Side chain changes in a minibinder against cytochrome b5

A histidine set in a loop, one of the pair that normally holds the heme iron of cytochrome b5, was the most distinctive residue of the target site. Near it lay leucines, phenylalanines and methionines, along with several acidic side chains.

The target sequence was: MSAEEASGKLDDDRNDEKKEGDKTDVKVYKLEQVKDHKTCKSLWLVIDNKVYDVTEFLDEHPGGEEVLLDLGGTDATEPFDNVSHSSDAREMMKKYYIGELHDDDKTKWSPST

The starting design, a 63-residue minibinder that met the site with two helices, was: SKSVRELKFEYEMLKVFHEIAKMKYEKAVKSGSSEAKKYRRMIIALERMMKRVEKEIKEAEAQ

In silico complex, binder last:
Amino acid sequence: MSAEEASGKLDDDRNDEKKEGDKTDVKVYKLEQVKDHKTCKSLWLVIDNKVYDVTEFLDEHPGGEEVLLDLGGTDATEPFDNVSHSSDAREMMKKYYIGELHDDDKTKWSPST
Amino acid sequence: SKSVRELKFEYEMLKVFHEIAKMKYEKAVKSGSSEAKKYRRMIIALERMMKRVEKEIKEAEAQ
């Protein structure tokens, strides 16, 4: 009944670990690198220890580029958490993700009340 | 033109930049920094950007 000789012998259907192999491609950034990305027409933010490249926002808001650049290149976790966000917005943030913040720069921000 | 979903995302991100500017403004005021005026202008600019996007959302939802 088991026709493993047919050709599926090397087919490992537990290939979901391929996602874990992709974790070796996760880039890690120091906070100082993020801070540099507010001056050369690049706009990065750190939110929950993840780095996001939101440079396209510069083109979306003509006349506001200097404002966005001056406020970018920073850890925005606290202001992000201070503002209500839909689950849809959090899902859309994933397409701007480019890597993790280095452990030495991670923060433990959490709203305390 | 952008979808309502994309416009709402842009609005939420502008709110984050607005909050960053407000926090920097408050810090500058407390420290007596001359940068307080700069951050106040940024807050105003961001509020204008947010109103523009909000109008676009309402127009897109009306279609």
């Amino acid at each position: 009944m088991s026709a493993e000789e047919a050709s599926g012998k090397l087919d490992d259907d537990r290939n979901d670990e391929k996602k874990e192999g992709d974790k070796t491609d996760v880039k890690v950034y120091k906070l100082e690198q993020v801070k540099d990305h507010k001056t050369c027409k690049s706009l990065w933010l750190v939110i929950d220890n993840k780095v996001y490249d939101v440079t396209e926002f510069l083109d979306e808001h003509p006349g506001g580029e200097e404002v966005l650049l001056d406020l970018g290149g920073t850890d925005a976790t606290e202001p992000f958490d201070n503002v209500s966000h839909s689950s849809d917005a959090r899902e859309m943030m994933k397409k701007y993700y480019i890597g993790e913040l280095h452990d030495d720069d991670k923060t433990k921000w959490s709203p305390s009340t | 033109s952008k979808s309502v979903r994309e416009l709402k995302f842009e609005y939420e991100m502008l709110k984050v930049f607005h909050e960053i500017a407000k926090m920097k403004y408050e810090k500058a005021v407390k420290s007596g920094s001359s940068e307080a005026k700069k951050y106040r202008r940024m807050i105003i600019a961001l509020e204008r950007m947010m109103k523009r996007v909000e109008k676009e959302i309402k127009e897109a939802e009306a279609q």

Every structure and binding outcome described here was predicted by computation, and none was measured. Each step made one change to the baseline, meaning the best design up to that point.

Step 1 changed V to D at position 16, in the binder's first helix, and the design ranked worse. Valine had rested against the target's F80, whereas aspartate only grazed the target's V83 and A89. The binder's E12 also lost its hydrogen bond to the target's H85. A charged group was probably a poor replacement beside an aromatic ring, since shedding its surrounding water is costly.

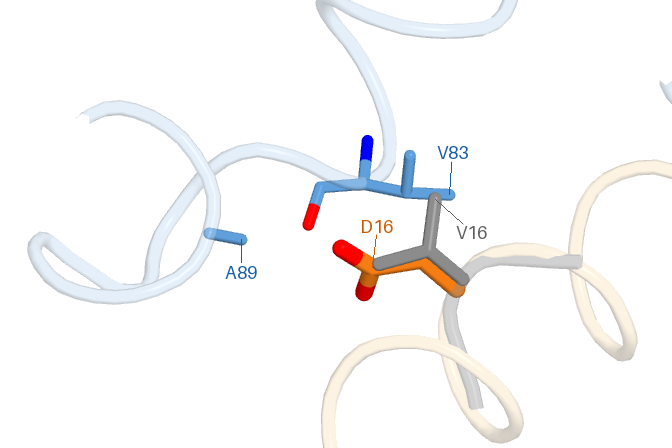
V to D at position 16, with the old binder laid onto the new pose, the old side chain in gray, the new one in orange and target residues V83 and A89 in blue. In every panel, a dashed line is a polar contact in that particular model; the text goes by what most predictions agree on, which may be fewer bonds.

Step 2, L to W at position 46 in the second helix, was predicted to be very harmful. Leucine had touched the target's V67, and tryptophan reached its L68 and L71 as well. Farther away, however, the binder's R5 lost its salt bridge to the target's D88. The bulky ring may have shifted how the binder sat, a reminder that added local contact need not improve the whole interface.

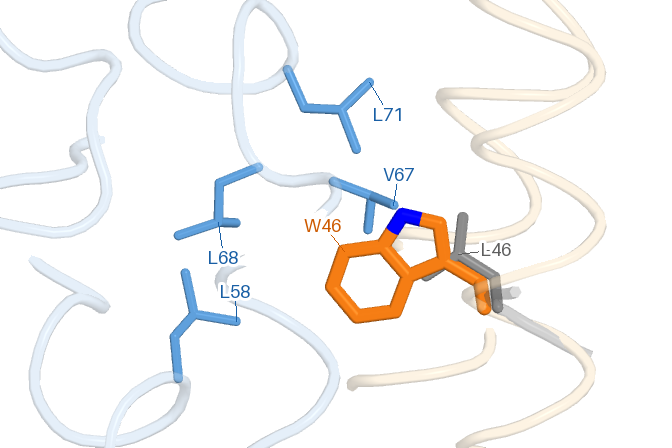
L to W at position 46, with target residues V67, L68 and L71.

Step 3 changed F to Y at position 9, in the first helix, and was predicted to be harmless. Phenylalanine had lain among the target's F57, A89, M92, M93 and Y96, while tyrosine met its D88 and M92. New packing by the binder's E12 and M13 against the target's M92 may have compensated. A tie did not replace the baseline.

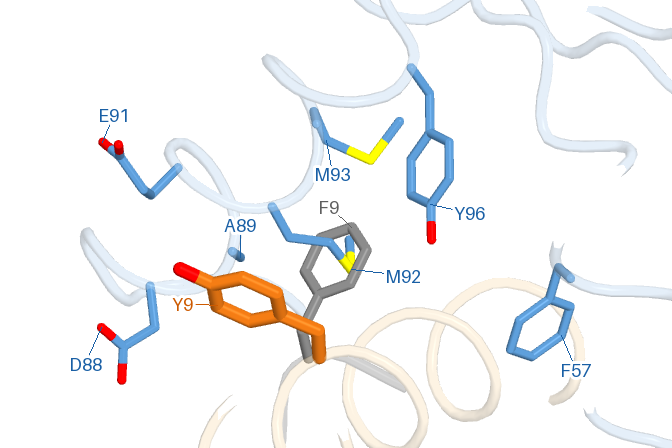
F to Y at position 9, with target residues F57, D88, A89, M92, M93 and Y96.

With E to K at position 10, step 4 ranked about level with the baseline. This first-helix glutamate had sat near the like charge of the target's E60, and lysine formed a salt bridge there instead. Meanwhile the binder's K2 stopped packing against that same target residue. The effects may have offset each other, and exposed salt bridges often add little because water already stabilizes both charges.

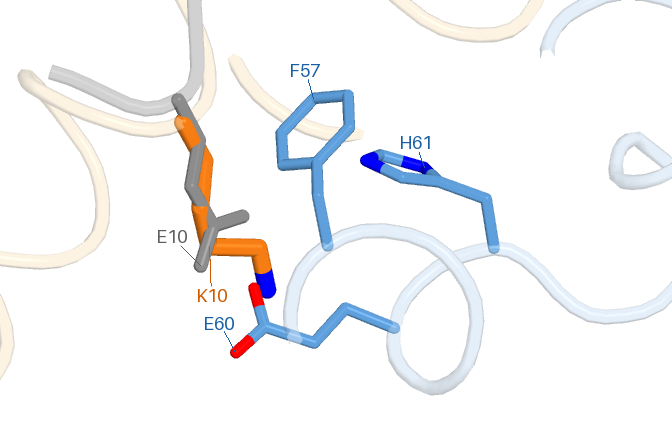
E to K at position 10, with target residues F57, E60 and H61.

Step 5 changed F to N at position 17 and scored far below the baseline. From the middle of the first helix, phenylalanine had nestled among the target's L43, L45, L68 and L71. With asparagine the binder could not be placed reliably, so no new contacts could be read. A small polar amide presumably could not stand in for a ring within this leucine cluster.

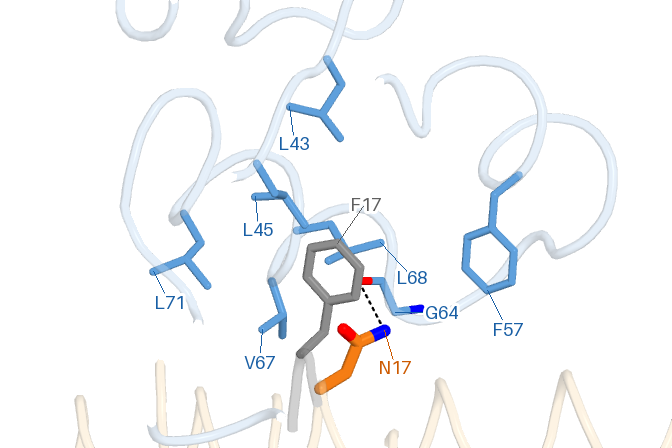
F to N at position 17, with target residues L43, L45, L68 and L71.

Step 6, E to L at position 19 in the first helix, left predicted affinity about the same. Glutamate had touched the target's P79, N82 and V83, with a hydrogen bond to N82. Leucine retained only the packing against P79 and N82, which suggested that the hydrogen bond contributed little overall.

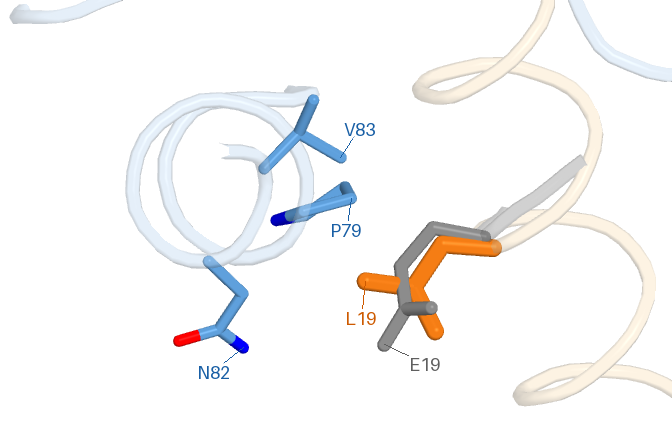
E to L at position 19, with target residues P79, N82 and V83.

In step 7, M to N at position 49 gave a design predicted to bind worse. Methionine had stretched from the second helix to the target's H61, G64 and L68, but asparagine made no lasting contact with the target. It was probably too short and too polar to cover that patch.

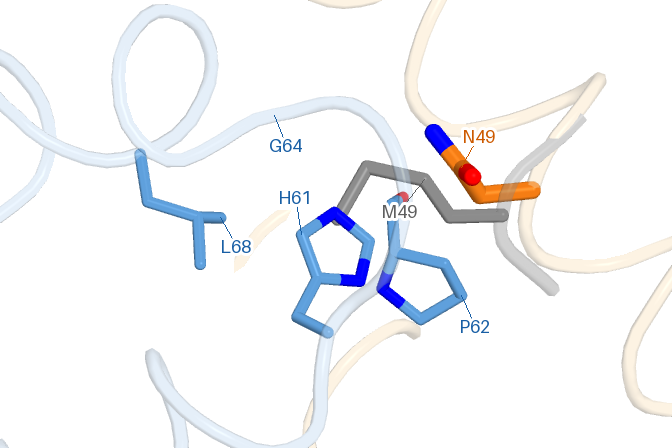
M to N at position 49, with target residues H61, G64 and L68.

Step 8 changed M to I at position 42, also in the second helix, and the ranking hardly moved. Methionine had spanned the target's V67, D70 and L71, of which the shorter, branched isoleucine kept only L71. The binder's A45 came into contact with the target's V67, perhaps making up part of the loss.

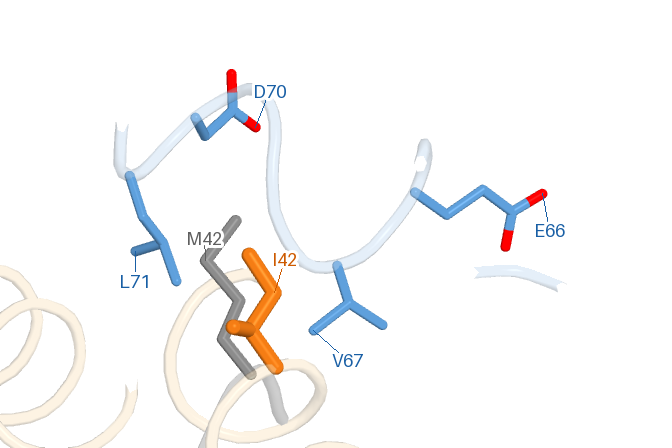
M to I at position 42, with target residues V67, D70 and L71.

After step 9, F to L at position 17, predicted affinity was much lower. Leucine touched the target's F57 and L71 but missed its L43, L45 and L68, and the binder's M49 also lost contact with the target's L68. Taken with the asparagine result, this implied that being nonpolar was insufficient here, and that the size or flat shape of the ring mattered.

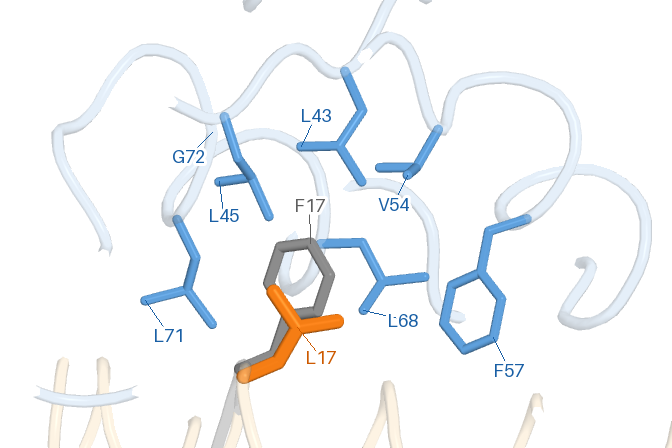
F to L at position 17, with target residues L43, L45, F57, L68 and L71.

Step 10 changed L to Q at position 46 and was predicted to be harmful. Packing against the target's V67 gave way to a hydrogen bond with that residue's backbone, and the binder's K2 lost its salt bridge to the target's E60. Since tryptophan had also ranked worse, the position seemed to suit a nonpolar side chain of moderate size.

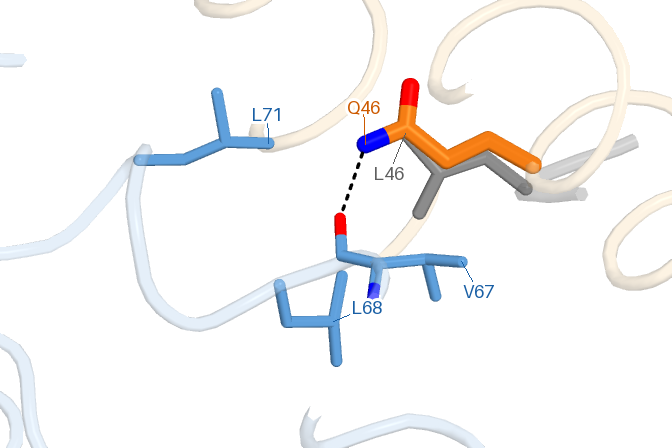
L to Q at position 46, with target residues V67, L68 and L71.

Step 11, I to V at position 20 in the first helix, scored on a par with the baseline. Valine lay against the target's L71 and P79, just as isoleucine had. Although one carbon smaller, it apparently preserved enough of the branched, nonpolar shape.

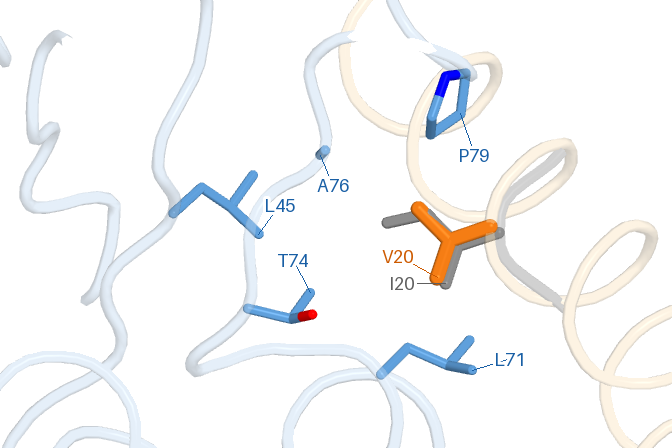
I to V at position 20, with target residues L71 and P79.

Step 12 changed F to L at position 9, and the design was predicted to bind about as well as before. Leucine kept contact with the target's M92 and Y96 while giving up its F57, A89 and M93. The same change had been very harmful in the prediction for position 17, so extensive contacts alone did not reveal which phenylalanine was needed.

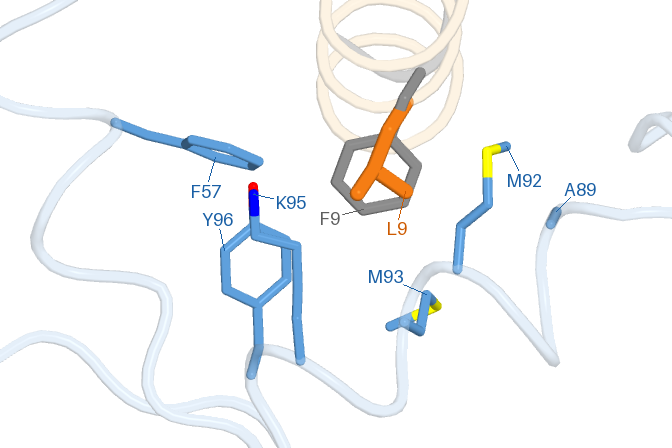
F to L at position 9, with target residues F57, A89, M92, M93 and Y96.

In step 13, K to Y at position 24 was predicted to be harmless. Both side chains reached from the first helix to the target's L71, and tyrosine added a hydrogen bond to the target's T74. That bond may simply have replaced similar ones with water.

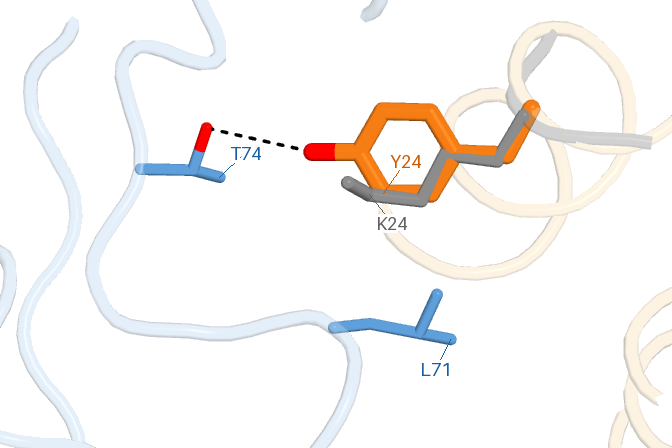
K to Y at position 24, with target residues L71 and T74.

Step 14 changed V to T at position 16 and ranked about the same, leaving the starting design as the baseline. Threonine maintained the packing against the target's F80 and formed a hydrogen bond to its H85. Unlike aspartate, threonine is uncharged and shaped like valine, which probably explained why its polarity was tolerated.

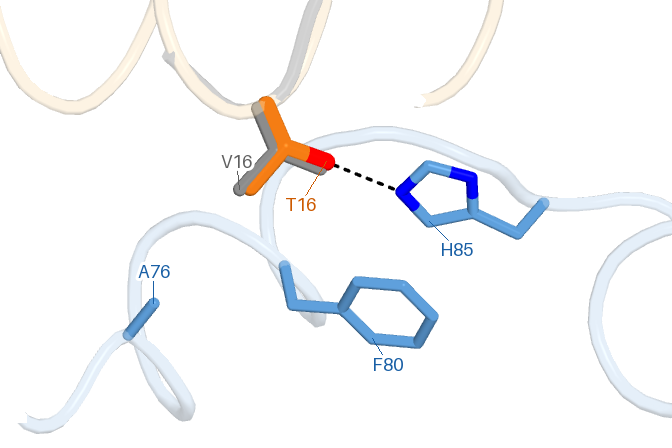
V to T at position 16, with target residues A76, F80 and H85.

Step 15 changed E to S at position 10 and scored above the baseline, so the change was carried forward. Serine replaced the like-charge pairing with a hydrogen bond to the target's E60. Elsewhere the binder's I20 gained the target's A76, and the binder's F17 lost the target's L43. Lysine had also removed the repulsion and produced those shifts without a gain, so a small, neutral side chain may have fitted better, perhaps by leaving the binder's K2 undisturbed.

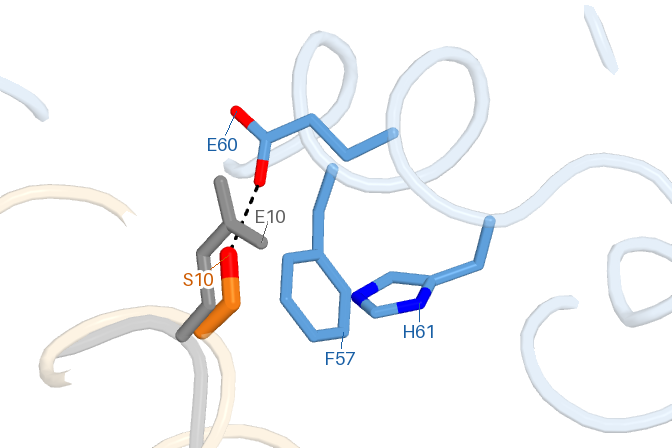
E to S at position 10, with target residues F57, E60 and H61.

Step 16, M to H at position 42, was predicted to be helpful relative to the new baseline and was kept. Histidine preserved methionine's packing against the target's V67, D70 and L71 and added a hydrogen bond to D70. Its ring offers both a flat face and polar nitrogens, which plausibly suited this border between nonpolar and acidic residues in a way that isoleucine could not.

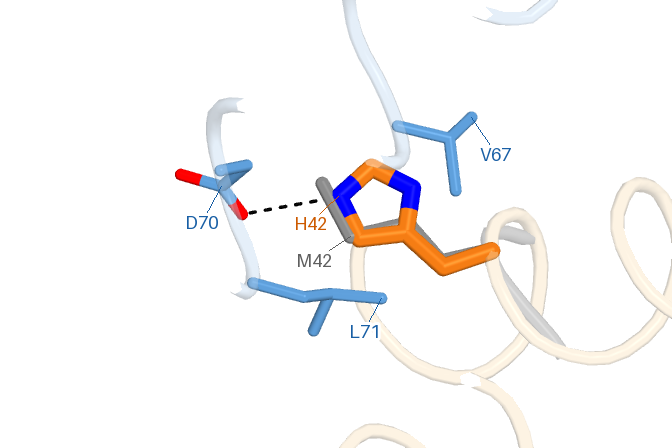
M to H at position 42, with target residues V67, D70 and L71.

The best design overall combined E to S at position 10 with M to H at position 42. It ranked far better than the starting design, and its interface was predicted with confidence.

Its sequence was: SKSVRELKFSYEMLKVFHEIAKMKYEKAVKSGSSEAKKYRRHIIALERMMKRVEKEIKEAEAQ

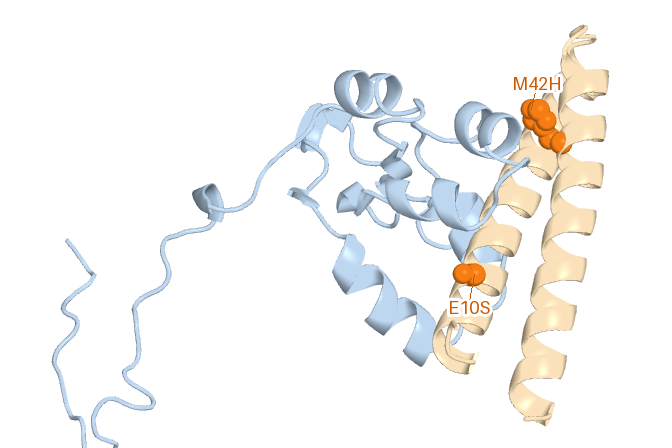
The whole final complex, with the target in pale blue, the binder in pale orange and the side chains that differ from the start as orange spheres.

The predictions favored a binder with a closely fitted nonpolar center. On the binder, that meant phenylalanine at position 17 against the target's leucine cluster, an uncharged, valine-shaped residue at 16 against the target's F80, leucine at 46 against its V67, and methionine at 49 reaching its H61 and L68. Around this center, the gains came with hydrogen bond donors facing acidic residues: serine at 10 for the target's E60 and histidine at 42 for its D70.

Binder positions 9, 19, 20 and 24 tolerated the changes tried without improving. The changes to avoid, by these predictions, were replacing the ring at 17 with a smaller side chain, placing a negative charge at 16, putting a polar amide at 46 or 49, and crowding 46 with a large ring.